# A nanobody against the strand edge of a STAS domain

The surface covered by this nanobody was an exposed β-strand edge, with a nonpolar patch on one side and several arginines nearby. It belonged to a putative NTP binding protein from Gammaproteobacteria that contains a STAS domain. All structures and binding outcomes described here were computed, and none was tested by experiment.

Target sequence: MSGLNIIDKGAGHYLVEGDLTFATIDKQTVKSLSFLTAYKEITLDLGQVRNTDSAGLALMIEWIKYCRAKRTLLRFSNVPKQLLSMARLSGFDQDAHFAVHLG

Starting nanobody: DVQLVESGGGLVQAGGSLGLSCAASGTLPRINTMGWYRQAPGKQREMVATSTTGKPPKYADSAKGRFTISRDNAKNTVYLQMNSLKPEDTAVYYCNYEYMVTRLLAFEYWGQGTQVTVSS

The predicted pose of the binder on its target:
Amino acid sequence: MSGLNIIDKGAGHYLVEGDLTFATIDKQTVKSLSFLTAYKEITLDLGQVRNTDSAGLALMIEWIKYCRAKRTLLRFSNVPKQLLSMARLSGFDQDAHFAVHLG
Amino acid sequence: DVQLVESGGGLVQAGGSLGLSCAASGTLPRINTMGWYRQAPGKQREMVATSTTGKPPKYADSAKGRFTISRDNAKNTVYLQMNSLKPEDTAVYYCNYEYMVTRLLAFEYWGQGTQVTVSS
């Protein structure tokens, strides 16, 4: 029942729904990144993500790295508290204050 | 975690005025963009006005001259004063909060919306 779907809503907006976990993220998910360069700005809406774990964080980091390399602006909408909390514990959040002050 | 609380919506007669507010809570970057968007039945959500820290506000053409966005940075609150309201302004109004982590990475949050209804 629970899977992982990334739904194209048009104009660079994608809805991520289902579980963002070890159980739902496979090799194809990790390698299928070309949609992130279809527009200069990409919005990933995570508001319909139900469950997540460290695999979800790892995928989020891979998306960020890919977009940076391709000079695509990546916007995350409605990041679940679970995922944001894990990002903070991993040290990801320690640079956010600095980057935000420069932006 | 960030929570957005909108208020001020309601029913008003054409030609009237209404003020909306949206308070953002949680630990928030000081430099950010807050704004108002709206979605009328059967239409796509559209920008109405945005306010970016340290920059002049931006307005949709439909809002210029009638609506004013302002903010209280100490309270992380954004306001939309709507004057000379028309039935076409009837929509759900959403608050948006966005911040840049890097030049190429942003996070945003949406409020649940507040209904504005303008009657003839």

Numbering runs sequentially along each chain and follows no antibody scheme. Target residues are always labelled as such; all others belong to the binder.

In the starting model, CDR3 lay along the strand edge, where the backbones of L104, A106 and E108 hydrogen-bonded to those of target L74, F76 and N78. Between them, L105 and F107 reached the nonpolar patch around target F76, while E98 formed a salt bridge with target R75. Each round altered the best design so far, called the parent.

## The paired strand and its flanks

In round 1, the changes R30->Y, T102->V and E108->Q rendered the binder far less potent in prediction. Position 30, in CDR1, had no lasting contact before or after, V102 gained one with target A99, and Q108 kept the glutamate's packing and hydrogen bonds. These contacts did not explain the decline. Removing a negative charge beside target R75 may have contributed, but that change was not isolated.

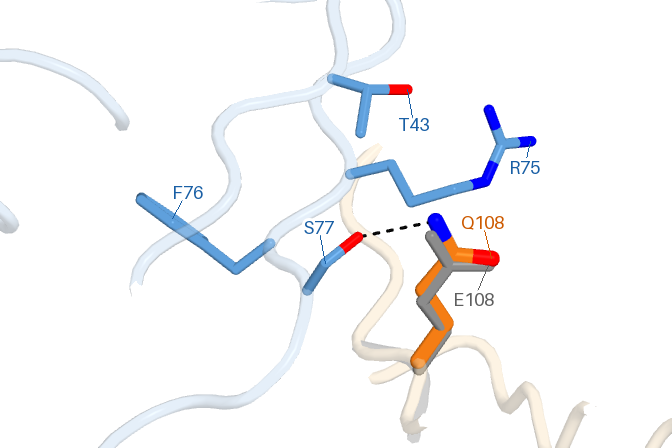
E108->Q, with the old side chain in gray, the new one in orange, and target T43, R75, F76 and S77 in blue. The close-ups each come from a single predicted structure, whose polar contacts are dashed; only those that persist from model to model count as bonds in the text.

Round 2 combined Y99->E with L105->P, and the variant was predicted to underperform the parent by a wide margin. Y99 had made no steady contact, whereas L105 had rested against target I64, L74 and F76. The variant could not be placed reliably on the target. Proline restricts the backbone and might have distorted the paired strand, although the new charge could also have done harm.

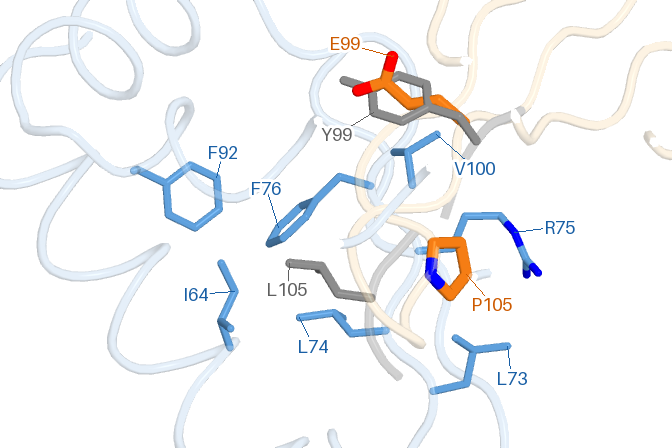
L105->P and Y99->E laid onto the parent's pose, near target I64, L74 and F76.

Round 3 introduced L104->Y and Y109->F, and the computed consequence for complex formation was a gain. Y104 retained the leucine's contact with target R71 and backbone bond to target L74, adding packing against target R68 and a hydrogen bond to target R71. Tyrosine can suit arginines because it offers both a flat ring and a polar hydroxyl. F109 stayed against target N78 and also reached target L84, so either change could have helped. This variant became the parent.

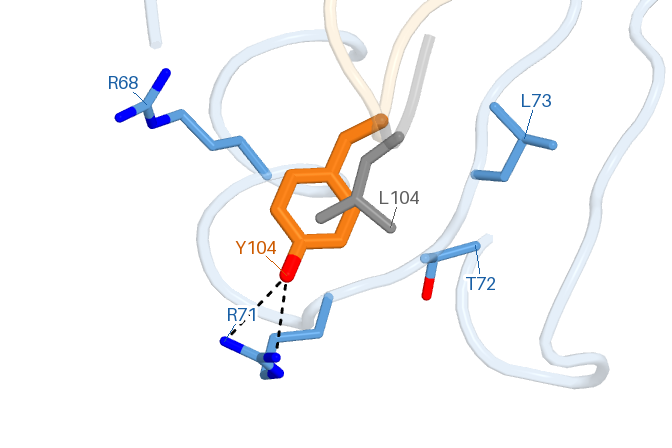
L104->Y beside target R68, R71, T72 and L73.

With Y104->I in round 4, binding was expected to decrease relative to the parent. Isoleucine preserved the backbone bond and touched target R68 and L73, but gave up both packing and hydrogen bonding with target R71. This suggested that the tyrosine's hold on that arginine was useful.

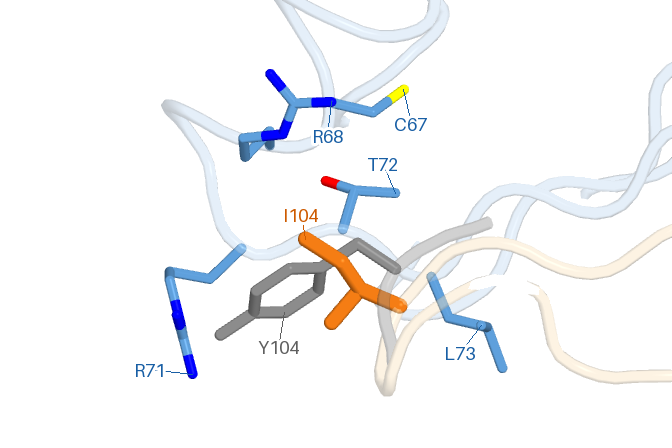
Y104->I among target R68, R71 and L73.

Carrying Y104->L and F107->I, the round 5 binder was predicted to engage the target about as readily as before. L104 lost target R68 and the hydrogen bond to target R71. F107 had touched target M60, F76, V79, L84 and D93, of which I107 kept only target F76. The thinner contacts did not account for the level result, and the parent was retained.

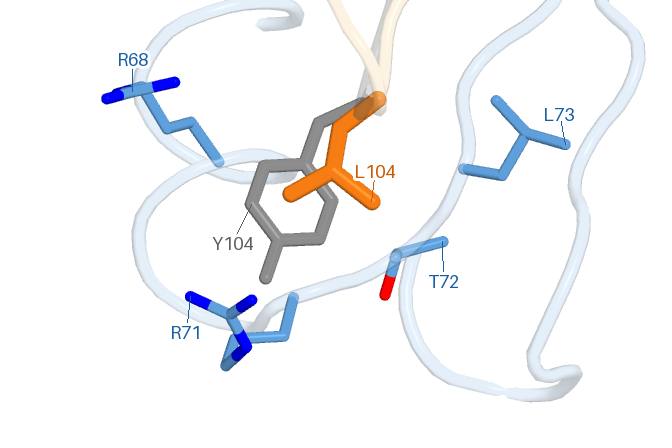
Y104->L with target R68, R71, T72 and L73.

In terms of modelled binding, E108->V in round 6 was a step backward from the parent. Valine maintained the backbone pairing and still lay against target R75 and S77, but its side chain could not hydrogen-bond to the serine or offset the arginine's charge. Nearby, A106 slipped from target R75 and F109 from target N78. The site appeared to prefer a polar, acidic residue.

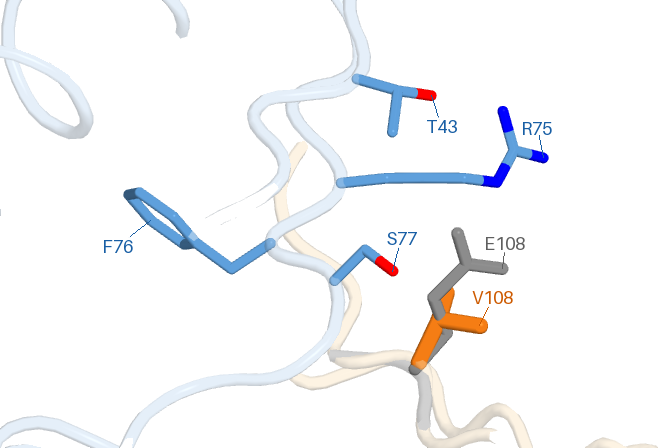
E108->V facing target T43, R75, F76 and S77.

## The nonpolar patch and its rim

In round 7, Y104->R, L105->Y and F107->L left the binder with much lower predicted potency. No trustworthy complex emerged, so new contacts could not be read. In the parent's arrangement, R104 would have faced the like charges of target R68 and R71, and Y105 would have needed more room against target I64 and F76. Either was a plausible liability, as was losing the ring at 107.

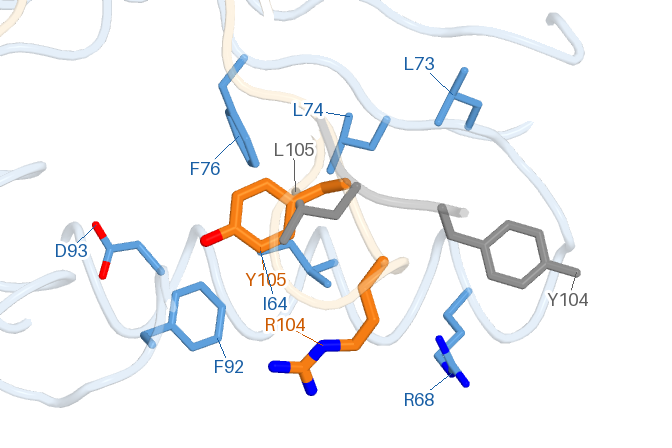
L105->Y and Y104->R superimposed on the parent's pose, with target I64, R68 and F76.

The round 8 set, Y99->F, Y104->V and F107->Y, fell far short of the parent in the predictions. Y99 had only grazed target L84 and D93, and F99 found no stable partner. V104 lacked the hydrogen bond to target R71, while Y107 sat among target M60, F76, V79 and F92. Placing a hydroxyl in such nonpolar surroundings may have been costly, though its effect could not be separated from the others.

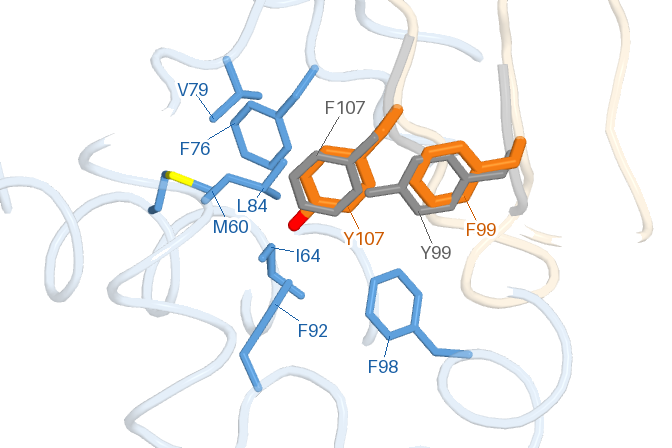
F107->Y and Y99->F near target M60, F76, V79 and F92.

For round 9, Y104->H, F107->L and E108->Q brought a computed loss in complex formation. H104 touched target R71 without the tyrosine's hydrogen bond, and L107 reached only target F76 within the patch. Q108 again preserved the glutamate's contacts while removing its charge. Reduced packing and weaker electrostatic attraction were both possible causes.

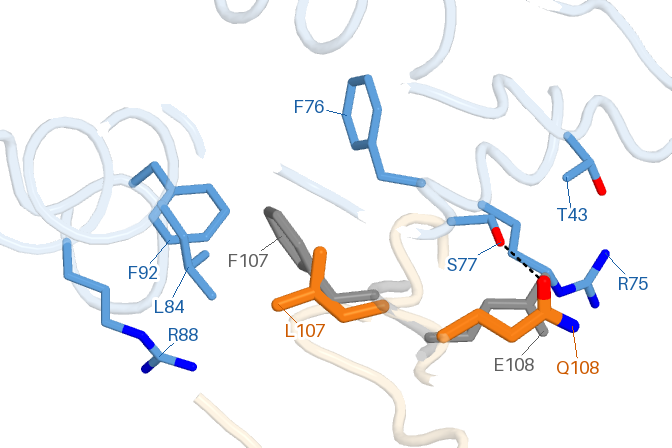
E108->Q and F107->L with target R75, F76, S77 and F92.

Once Y99->W, F107->I and F109->Y were made in round 10, binding was expected to increase over the parent. The larger W99 settled against target F92 and D93, replacing glancing contacts. I107 packed with target F76, V79 and F92, and L105 now reached target F92 too. The restored Y109 touched target N78 and V79 and hydrogen-bonded to the latter's backbone. Joint packing around target F92 offered one explanation, but no single change could be credited. All three were carried forward.

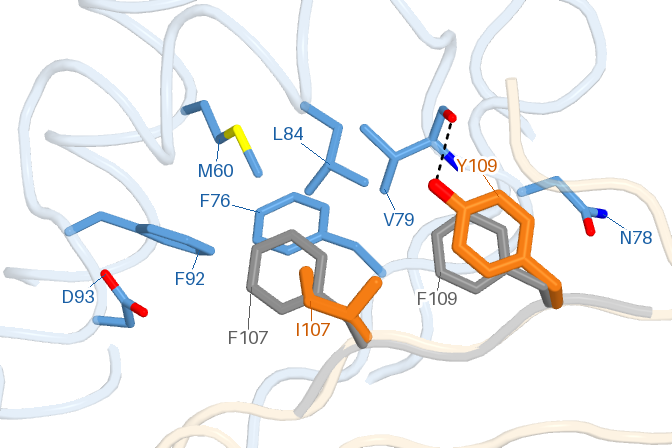
F107->I and F109->Y beside target F76, N78, V79 and F92.

With W99->H and L105->M, the round 11 binder was predicted to bind far less readily. H99 left target F92 and D93 for a hydrogen bond to the backbone of target H101. M105 kept target I64 and F76 but exchanged target F92 for target F98. The binder shifted, and I107 lost target F76 and V79, suggesting that these nonpolar side chains had supported one another.

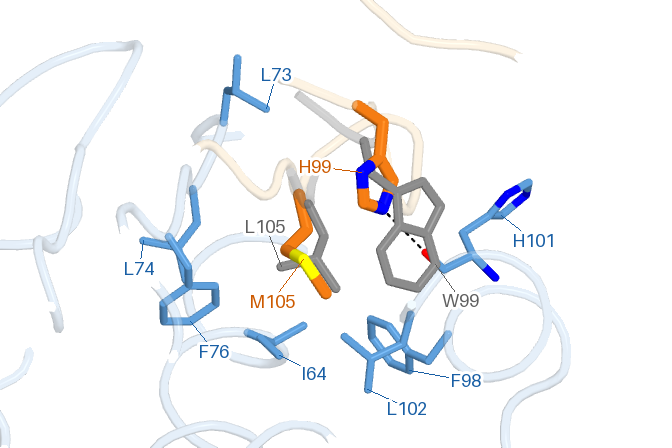
L105->M and W99->H with target I64, F76, F98 and H101.

## The middle of the strand and the residues leading into it

For predicted binding, Y104->I with A106->P in round 12 was a large step backward. The variant had no dependable placement. A106 had paired with the backbones of target L74 and F76, and proline lacks the amide hydrogen needed for full pairing. That defect probably compounded the cost of I104 seen in round 4.

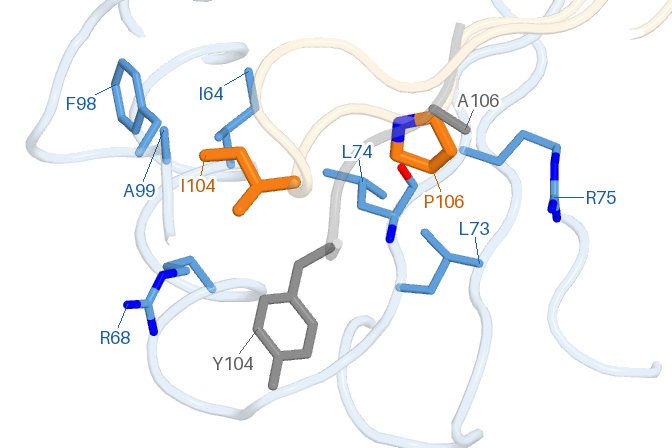
Y104->I and A106->P overlaid on the parent's pose, near target R68, L74 and R75.

In round 13, T102->S made the modelled binder neither appreciably more nor less potent. T102 had rested on target A99, whereas serine, lacking the methyl group, held no persistent contact. That peripheral interaction seemed dispensable, and the parent stayed as it was.

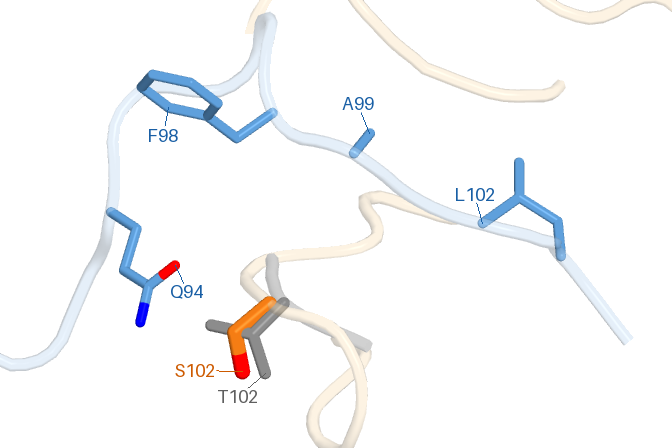
T102->S near target Q94, F98, A99 and L102.

Round 14 tested A106->V, which was predicted to outperform the parent. Valine kept the alanine's backbone bonds to target L74 and F76 and its contact with target R75; elsewhere, D1 gained a hydrogen bond to the backbone of target K81. Since the local partners were unchanged, the benefit may have come from valine's preference for strand conformations or from fuller packing along the arginine. V106 was carried forward.

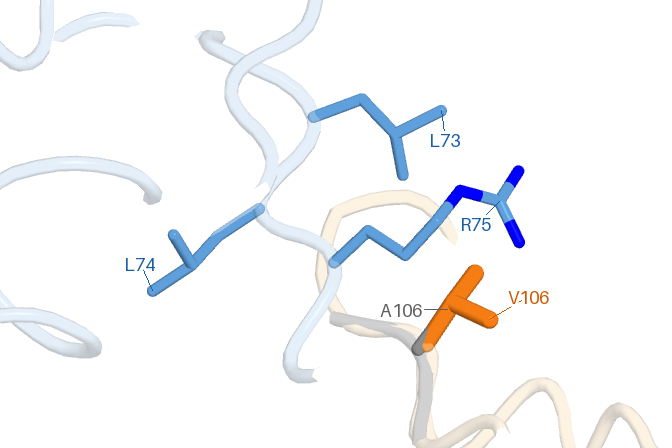
A106->V against target L73, L74 and R75.

The change in round 15, E98->R, produced a predicted loss in complex formation. The salt bridge with target R75 gave way to neighbouring positive charges, and P29 lost its contact with target R88. Turning attraction into repulsion was the likeliest cause.

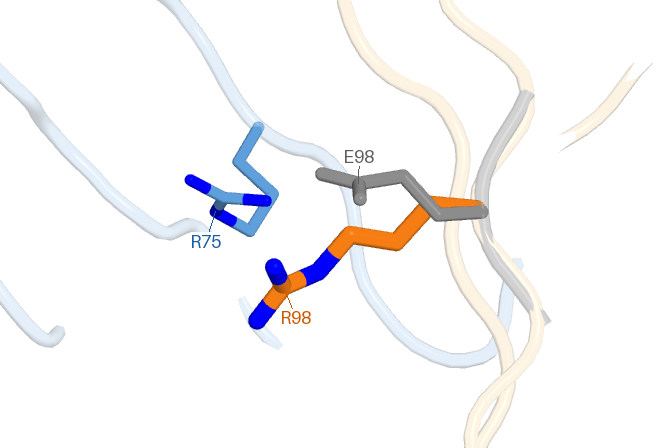
E98->R beside target R75.

After R103->V in round 16, binding was expected to stay roughly level with the parent. Arginine and valine alike merely brushed target L73, which probably explained why so different a side chain mattered little. The change was not kept.

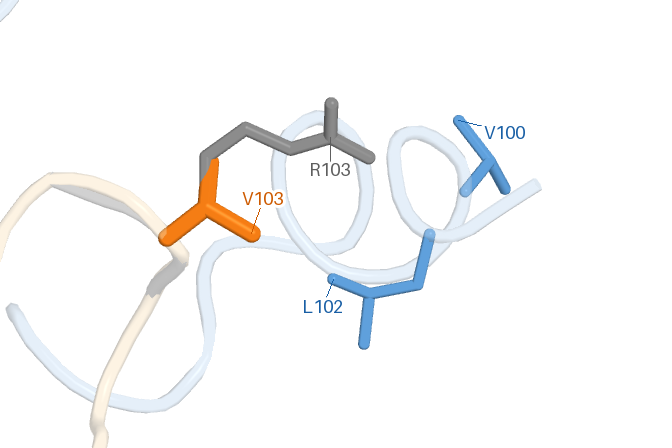
R103->V with target V100 and L102.

## The assembled interface

The best design overall came from round 14 and differed from the start by Y99->W, L104->Y, A106->V and F107->I. It was predicted to bind far better than the starting nanobody, and its interface was modelled with confidence.

Final nanobody: DVQLVESGGGLVQAGGSLGLSCAASGTLPRINTMGWYRQAPGKQREMVATSTTGKPPKYADSAKGRFTISRDNAKNTVYLQMNSLKPEDTAVYYCNYEWMVTRYLVIEYWGQGTQVTVSS

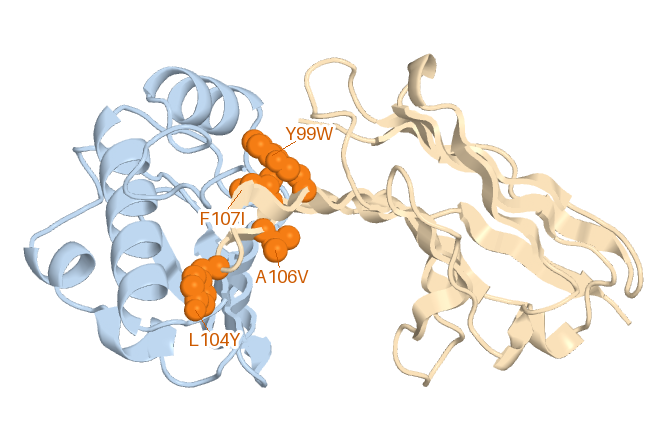
The whole final complex, with the target in pale blue, the binder in pale orange and side chains that differ from the start as orange spheres.

## What the target asked of a binder

The predictions favored a CDR3 strand whose backbone, at positions 104, 106 and 108, paired with target L74, F76 and N78. Valine served better than alanine at 106. Toward the target's arginines, they favored tyrosine at 104 for target R68 and R71, and glutamates at 98 and 108 for target R75, with E108 also bonding to target S77.

Toward the nonpolar patch, the preferred combination was tryptophan at 99, leucine at 105 and isoleucine at 107, together covering target I64, F76, V79 and F92, with tyrosine at 109 on the rim. These residues were supported as a group and were never tested singly. Positions 102 and 103 tolerated the single changes tried.

The predictions argued against a positive charge at 98, loss of the acid at 108 and isoleucine at 104. On the less direct evidence of combined changes, they also disfavored proline within the paired strand and tyrosine at the patch-facing positions 105 and 107.